# Reshaping an antibody interface against a Rieske protein

The starting design is an antibody Fv modelled against a Rieske 2Fe-2S domain-containing protein from Gammaproteobacteria.

Target: MTIICSIADLSEGQPKIIEVAGMGSLIVLLKRGQTQVFKNRCPHANARLNADSDNILAYDEYHIYCQLHGAQFDPYTGQCVLGPCRGQGLTRLSSAVEKGLVVLKDFDQPDIV

Starting design: VH: QVQLVQSGAEVKKPGSSVKVSCKASGGTFSGNAVSWVRQAPGQGLEWMGWIYPISGYTNYAQKFQGRVIITADESSNTAYMELNSLKSEDTAVYYCAKRGYGYDGSNGKYYYIPLDIWGQGTMVTVSS VL: DIVLTQTPLSLPVSLGDQASISCRSSQSLLSPNGNNFLHWYLQKPGQSPKLLIYKASNRASGVPDRFSGSGSGTDFTLKISRVEAEDLGVYFCSQDYGQRPRTFGAGTKLELK

Here is the predicted structure of the unmutated complex.
Amino acid sequence: MTIICSIADLSEGQPKIIEVAGMGSLIVLLKRGQTQVFKNRCPHANARLNADSDNILAYDEYHIYCQLHGAQFDPYTGQCVLGPCRGQGLTRLSSAVEKGLVVLKDFDQPDIV
Amino acid sequence: QVQLVQSGAEVKKPGSSVKVSCKASGGTFSGNAVSWVRQAPGQGLEWMGWIYPISGYTNYAQKFQGRVIITADESSNTAYMELNSLKSEDTAVYYCAKRGYGYDGSNGKYYYIPLDIWGQGTMVTVSS
Amino acid sequence: DIVLTQTPLSLPVSLGDQASISCRSSQSLLSPNGNNFLHWYLQKPGQSPKLLIYKASNRASGVPDRFSGSGSGTDFTLKISRVEAEDLGVYFCSQDYGQRPRTFGAGTKLELK
């Protein structure tokens, strides 16, 4: 069980990039009481979403935004909804909140970047 | 170009419900919010709520909270707005609308255009 | 909700006149990235609204250059340099700031004297 962060470190609707030892760079999002965890890797460019800054929230304050090509992703599913990655998505990792901590439930191979 | 095609006009009695459909034709909703906006005769535009069809995430204007249900069926590219407990003041044209998008070939980026694509409207008349 | 106040509500003109329509927002529509989320629509009788100007000053595709938008923050203006017959109808300002409820001005009817 890998601990990612405290839920107190998250702001509603604001994606946060967190470096996790053994797992690499992750995107963590709290939205309407649910947490979502994605690998920080744009499926089109195979690169991190935070090319210029750590603010990866689109101007509509809803979608996750890739700064490299302007791709946008659904915050619940990670599906690409705008840009060159149609038919693809962010890799979603299974997570839960336990004792105020965001944790991974099923450990996959870490994306070490 | 995507078009939004709405279901036909309806006449309803007070206290009943109406469900208006909005189908994307020639494209998809593109993971975009579908908004519902109404216009009473001779009046302005009033936003009712939206849905993001991929996630099912909804947001409703406070005036309609508890009376409106917005749903989507992504497999059929169709969104729905149901308004319950109809009153005579609910007589209006009901529109669905979504953002359009553009593409800048010089930098390879897509971008959204605000509520650019509107359905043709559905007249709902509530009379006894 | 963000209130948009349009003036005037009725604007009688002769063809060839310059026309000017004002929209005032109860809250700033200027985002941190410098975008103003204020838009202008024209609605002709029996038709759906059509987008004219987005983000205060950008003309939508196919909109003639006699239409221009200006303003920032809370005060916005739509101008028509030379009114033509096809410009008659009701003009609405609208805002889509972030995830807030969308709102519209009450409308300005551009009509012949």
């Amino acid at each position: 069980m890998t601990i990612i962060c405290s839920i107190a470190d998250l702001s509603e609707g604001q994606p946060k990039i967190i470096e996790v030892a053994g797992m690499g760079s992750l995107i963590v999002l709290l939205k309407r009481g649910q947490t979502q965890v994605f690998k920080n890797r744009c499926p089109h460019a195979n690169a991190r979403l935070n090319a210029d800054s750590d603010n990866i929230l689109a101007y509509d304050e809803y979608h996750i935004y890739c700064q490299l090509h302007g791709a946008q992703f659904d915050p619940y599913t990670g599906q690409c909804v705008l840009g060159p990655c149609r038919g693809q998505g962010l890799t979603r990792l299974s997570s839960a909140v336990e004792k105020g901590l965001v944790v991974l439930k099923d450990f996959d191979q870490p994306d070490i970047v | 170009q995507v078009q939004l095609v709405q279901s036909g006009a309806e006449v309803k009695k007070p206290g009943s419900s109406v469900k208006v459909s909005c189908k994307a034709s020639g494209g998809t909703f593109s993971g975009n919010a579908v908004s519902w906006v109404r216009q009473a005769p001779g009046q302005g535009l009033e936003w009712m709520g939206w849905i993001y069809p991929i996630s099912g995430y909804t947001n409703y204007a406070q005036k309609f909270q508890g009376r409106v249900i917005i749903t989507a069926d992504e497999s059929s590219n169709t969104a729905y707005m149901e308004l319950n407990s109809l009153k005579s003041e609910d007589t209006a044209v009901y529109y669905c609308a979504k953002r359009g998008y553009g593409y800048d070939g010089s930098n390879g980026k897509y971008y959204y255009i605000p509520l650019d694509i509107w359905g043709q409207g559905t007249m709902v008349t509530v009379s006894s | 909700d963000i209130v948009l106040t349009q003036t005037p509500l009725s604007l009688p003109v002769s063809l060839g006149d310059q026309a000017s329509i004002s929209c005032r927002s109860s809250q700033s529509l200027l985002s941190p990235n410098g975008n103003n989320f204020l838009h202008w629509y024209l609605q002709k009788p029996g038709q759906s609204p059509k987008l004219l100007i987005y983000k205060a000053s950008n003309r939508a595709s196919g909109v003639p250059d006699r239409f221009s938008g200006s303003g920032s923050g809370t005060d916005f203006t739509l101008k028509i340099s030379r009114v033509e017959a096809e410009d008659l109808g009701v003009y609405f300002c609208s805002q889509d700031y972030g995830q807030r409820p969308r709102t519209f001005g009450a409308g300005t009817k551009l009509e012949l004297k």

Numbering runs sequentially along each chain. Antibody residues are marked VH or VL, and all others belong to the target. Every structure and outcome here is computed, not measured.

The Fv sits mostly on target loops. CDR-H2 lies against Arg32, Tyr62, His63 and Tyr76, while CDR-H3 reaches His69, Gln72 and Leu82 and pairs VH Arg99 with Asp60. VL meets the stretch from Tyr59 to Tyr62.

## VH Ser55Leu and Tyr57Pro

In CDR-H2, VH Ser55 hydrogen-bonds to Tyr62 and touches Tyr76. VH Tyr57 lies against both tyrosines, Lys31 and Arg32, hydrogen-bonding to the arginine. The mutant is predicted to impair binding severely and has no reliable pose. Leucine lacks the hydroxyl, and proline removes an aromatic surface while constraining the backbone, so either could be responsible.

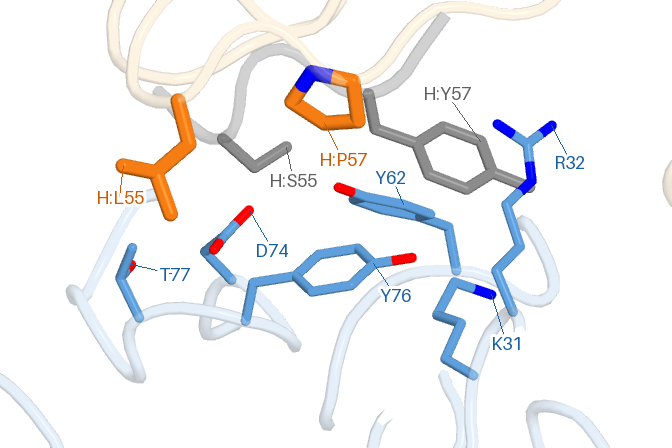
VH Ser55Leu and Tyr57Pro overlaid on the earlier pose near Arg32, Tyr62 and Tyr76, with old side chains gray, new ones orange and target residues blue. In every panel, a dashed line is a polar contact in that particular model; the discussion ignores those that don't recur across predictions.

## VH Ser30Gln, Tyr52Phe and Thr58Asp

VH Ser30 in CDR-H1 grazes Val81 and Arg86. In CDR-H2, VH Tyr52 rests on Tyr62 and His63, and the VH Thr58 backbone hydrogen-bonds to Arg32. These substitutions are predicted to destabilize the complex greatly. The placement becomes uncertain, and the original contacts offer no clear explanation.

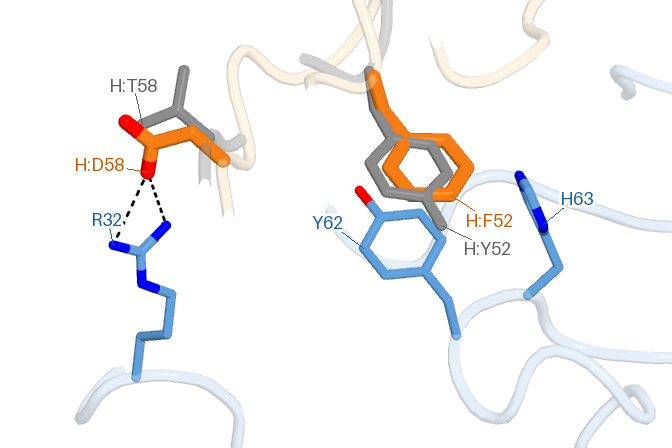
VH Tyr52Phe and Thr58Asp beside Arg32, Tyr62 and His63.

## VH Tyr57Val and Lys109His, VL Gly98Arg

Alongside the broadly engaged VH Tyr57, this mutant changes VH Lys109, which leans on His69 from CDR-H3, and VL Gly98, which skims Tyr59, Asp60 and Glu61 from CDR-L3. The combination is predicted to impair binding sharply, leaving no dependable pose. Valine may cover too little surface, or arginine may crowd the glycine site.

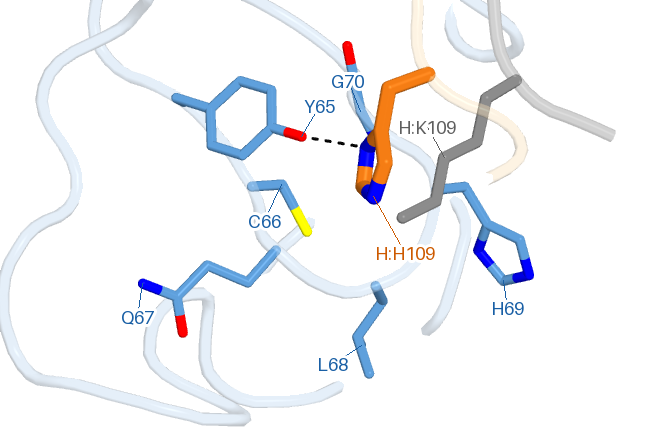
VH Lys109His near Gln67, Leu68 and His69.

## VH Tyr52Asn, Tyr110Trp and Tyr111Val

VH Tyr52 contacts Tyr62 and His63. In CDR-H3, VH Tyr110 covers Leu82 and Gly83, while VH Tyr111 only brushes Leu82. A large loss of stability is predicted, with no settled arrangement. Losing the ring at VH 52 is one plausible cause.

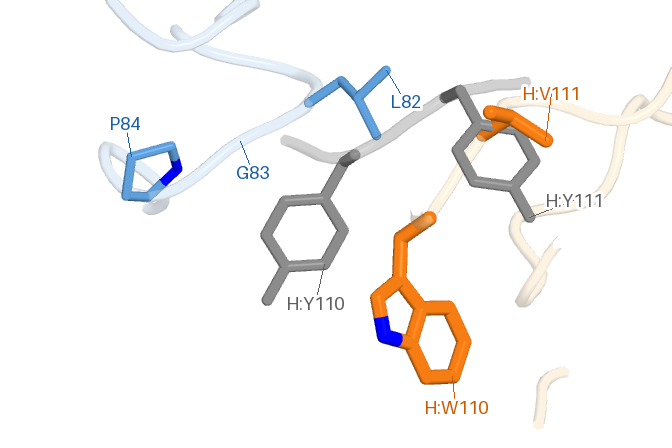
VH Tyr110Trp and Tyr111Val overlaid on the earlier pose by Leu82, Gly83 and Pro84.

## VH Tyr52Lys and Tyr110Asn, VL Gln99Leu

The same VH Tyr52 and Tyr110 change along with VL Gln99 in CDR-L3, which hydrogen-bonds to the Asp60 backbone and touches Glu61 and Tyr62. This mutant is predicted to impair binding heavily and cannot be placed confidently. Removing aromatic packing and a hydrogen-bonding amide together probably costs too much.

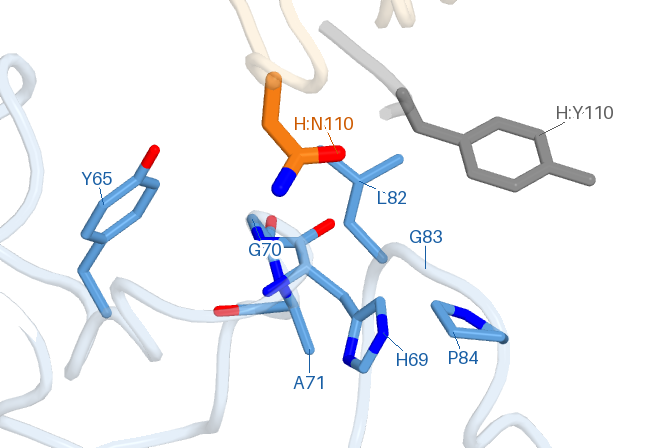
VH Tyr110Asn overlaid on the earlier pose near His69, Leu82 and Gly83.

## VH Lys109Leu and Tyr111Gly

VH Lys109 contacts His69, and VH Tyr111 sits at the edge of Leu82. The pair is predicted to destabilize the complex substantially, and no trustworthy pose emerges. Such modest contacts hardly explain this, though glycine might loosen CDR-H3. The starting design remains the best design so far.

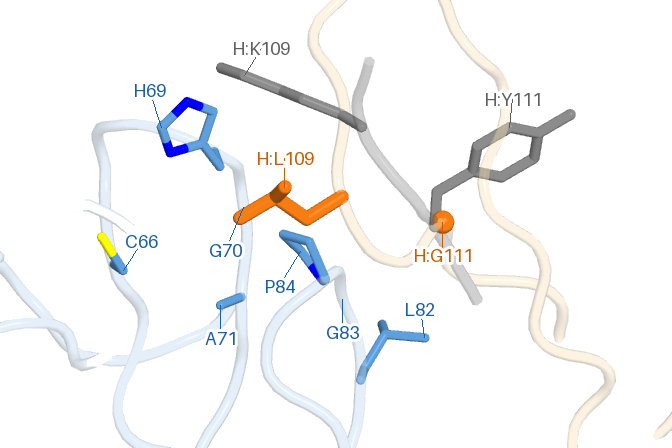
VH Lys109Leu and Tyr111Gly overlaid on the earlier pose near His69 and Leu82.

## VH Tyr52Phe and Thr58Asp, VL Tyr97Leu

VH Tyr52 meets Tyr62 and His63, VH Thr58 bonds to Arg32 through its backbone, and VL Tyr97 in CDR-L3 has no lasting target contact. The mutant is predicted to improve binding and becomes the best design so far, so all three substitutions carry forward.

VH Phe52 preserves the ring packing. VH Asp58 keeps the backbone bond and adds a salt bridge to Arg32, a likely source of the gain. VL Leu97 stays off the target. Both VH substitutions fared badly with VH Ser30Gln and without VL Tyr97Leu, so context evidently matters.

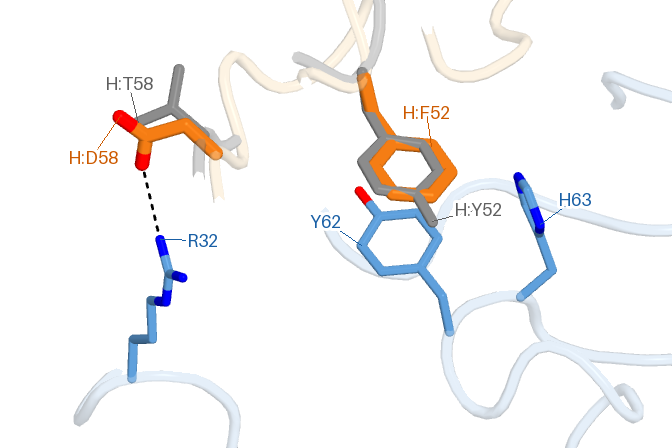
VH Tyr52Phe and Thr58Asp with Arg32, Tyr62 and His63.

## VH Tyr57Trp and Tyr112Phe

VH Tyr57 still spans Lys31, Arg32, Tyr62 and Tyr76, while VH Tyr112 in CDR-H3 rests on Gln72 and Leu82. Predicted binding is essentially unchanged, and neither substitution is kept. VH Trp57 loses Lys31, whereas VH Phe112 adds His63. Retaining the rings appears to preserve most of the packing.

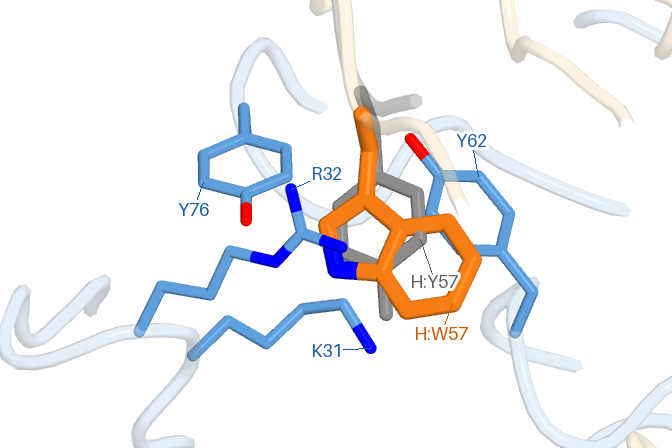
VH Tyr57Trp among Lys31, Arg32, Tyr62 and Tyr76.

## VH Tyr101Glu, VL Asn33Asp

VH Tyr101 in CDR-H3 touches Leu82, and VL Asn33 in CDR-L1 lies against Tyr59 and hydrogen-bonds to it. This pair is predicted to stabilize the complex and joins the best design so far. VH Glu101 still reaches Leu82 and forms a salt bridge with Arg86. That pairing may outweigh the losses, as VL Asp33 has no persistent contact and VH Ile54 leaves Asp74.

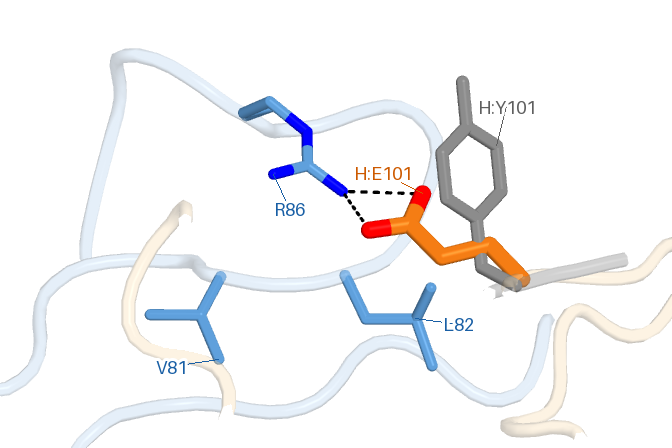
VH Tyr101Glu beside Val81, Leu82 and Arg86.

## VH Phe52Glu, Tyr57Leu and Glu101Ala

VH Phe52 and Tyr57 both contact Tyr62, and VH Glu101 pairs with Arg86. Replacing them is predicted to impair binding drastically. VH Glu52 hydrogen-bonds to His63 but sits near the like-charged Asp74, VH Leu57 retains only Tyr62, and VH Ala101 merely grazes Leu82. The VH Ser55 hydrogen bond and VH Asp58 salt bridge also disappear, suggesting that the rings support their neighbours.

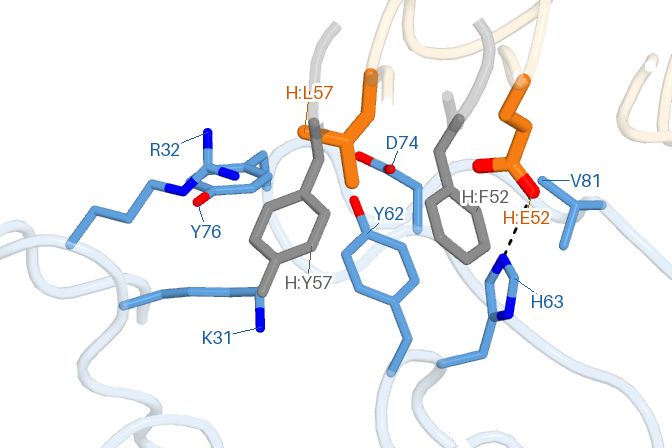
VH Phe52Glu and Tyr57Leu near Arg32, Tyr62, His63 and Asp74.

## VH Lys109Gly and Tyr112Lys, VL Gln99Asn

VH Lys109 now bonds to the Gln67 backbone as well as touching His69. VH Tyr112 contacts Gln72 and Leu82, and VL Gln99 bonds to Asp60 and Glu61. The mutant is predicted to destabilize the complex severely, with no credible pose. Glycine cannot supply the lysine's bond, and asparagine may be too short to replace glutamine.

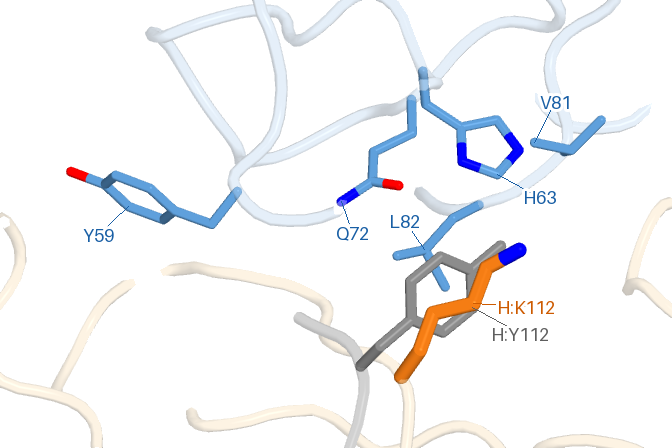
VH Tyr112Lys near His63, Gln72 and Leu82.

## VH Ser55Asp, Tyr57Ser and Asp58Trp

These CDR-H2 residues hold Tyr62, Tyr76 and Arg32 through hydrogen bonds, packing and a salt bridge. Predicted binding falls steeply, and the pose is unresolved. Serine cannot match the ring's surface and tryptophan has no charge to offer Arg32, which probably undermines this patch.

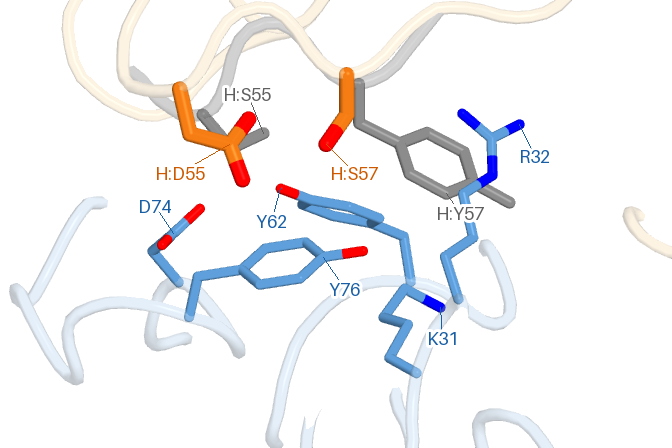
VH Ser55Asp and Tyr57Ser overlaid on the earlier pose near Arg32, Tyr62 and Tyr76.

## VH Phe52Leu, Tyr57Leu and Tyr110Gly

VH Phe52 and Tyr57 flank Tyr62. VH Tyr110 covers Leu82, Gly83 and Pro84 and shares a backbone hydrogen bond with His69. The substitutions are predicted to impair binding greatly, and the Fv finds no convincing position. Hydrophobic leucines may be poor substitutes for flat rings, although the glycine could also be responsible.

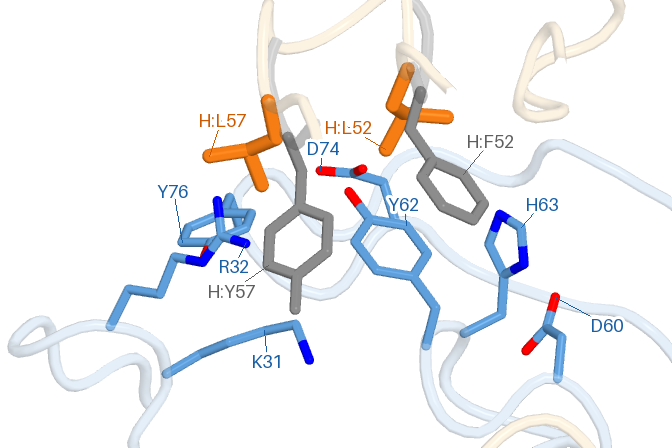
VH Phe52Leu and Tyr57Leu overlaid on the earlier pose near Tyr62, His63 and Tyr76.

## VH Ser30Gln, Ile54Phe and Tyr112Glu

VH Ser30 now hydrogen-bonds to Arg86, VH Ile54 in CDR-H2 touches Gln79, and VH Tyr112 lies on Gln72 and Leu82. This mutant is predicted to improve binding and is carried forward as the best design so far.

VH Gln30 lies along Val81 and Arg86, VH Phe54 spreads over Asp74, Gln79 and Val81, and VH Glu112 hydrogen-bonds to Gln72. Further bonds link VH Asn32 to the Val81 backbone, VH Arg99 to Gln72, and VH Glu101 to the Gly83 backbone. Together these seem to outweigh losing the Arg86 salt bridge and the VH Tyr110 contact with Leu82. Its success also suggests that VH Ser30Gln is not harmful in every setting.

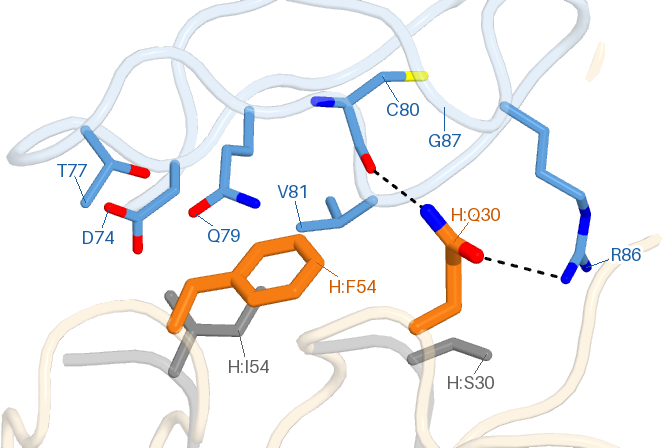
VH Ser30Gln and Ile54Phe near Asp74, Gln79, Val81 and Arg86.

## VH Asn32Leu and Phe54Pro, VL Arg100Tyr

VH Asn32 in CDR-H1 bonds to the Val81 backbone, VH Phe54 covers Asp74, Gln79 and Val81, and VL Arg100 in CDR-L3 brushes Glu61. The mutant is predicted to destabilize the complex strongly. VH Leu32 touches Val81 and Leu82 without the bond, VH Pro54 loses Val81, and VL Tyr100 makes no steady contact. VH Arg99 also releases Gln72. The new packing probably cannot repay these losses.

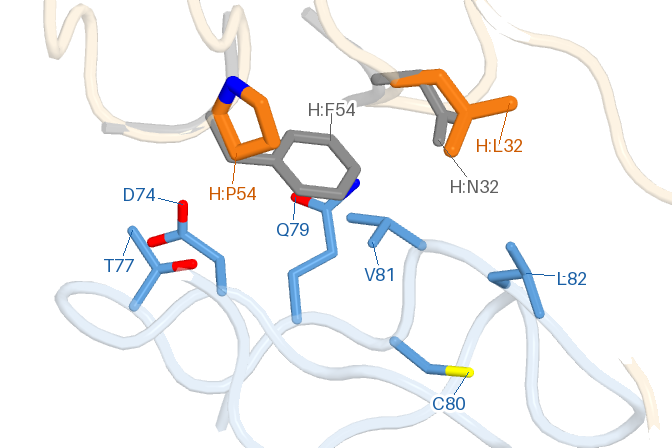
VH Asn32Leu and Phe54Pro near Asp74, Gln79, Val81 and Leu82.

## What the predictions favor

The best design overall carries VH Ser30Gln, Tyr52Phe, Ile54Phe, Thr58Asp, Tyr101Glu and Tyr112Glu, plus VL Asn33Asp and Tyr97Leu. It is predicted to bind far better than the starting design, with a confidently modelled interface.

Final design: VH: QVQLVQSGAEVKKPGSSVKVSCKASGGTFQGNAVSWVRQAPGQGLEWMGWIFPFSGYDNYAQKFQGRVIITADESSNTAYMELNSLKSEDTAVYYCAKRGEGYDGSNGKYYEIPLDIWGQGTMVTVSS VL: DIVLTQTPLSLPVSLGDQASISCRSSQSLLSPDGNNFLHWYLQKPGQSPKLLIYKASNRASGVPDRFSGSGSGTDFTLKISRVEAEDLGVYFCSQDLGQRPRTFGAGTKLELK

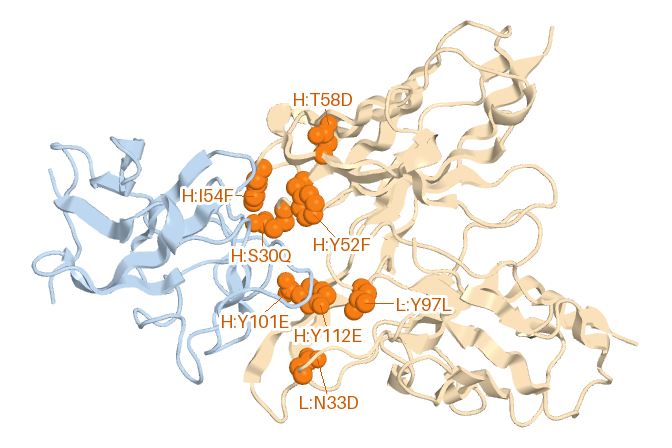
The final complex, with the target pale blue, the Fv pale orange and side chains that differ from the start as orange spheres.

Because substitutions came in groups, individual preferences are inferences. The predictions favor aromatic rings at VH 52 and 57 around Tyr62, and at VH 54 against Gln79 and Val81. VH Tyr110 covers Gly83 and Pro84, while VL Asp33 and Phe37 meet Tyr59 in the final model.

Around that packing, they favor an acid at VH 58 for Arg32, arginine at VH 99 for Asp60, a small hydroxyl at VH 55 for Tyr62, and glutamate at VH 112 for Gln72. Exposed target backbone suits the polar side chains of VH Asn32, Glu101 and Lys109 and VL Gln99.

The changes to avoid are non-aromatic residues at VH 52 or 57, especially an acid at VH 52 beside Asp74, along with proline in CDR-H2, new glycines in CDR-H3, and greasy replacements for side chains that hydrogen-bond to the target backbone.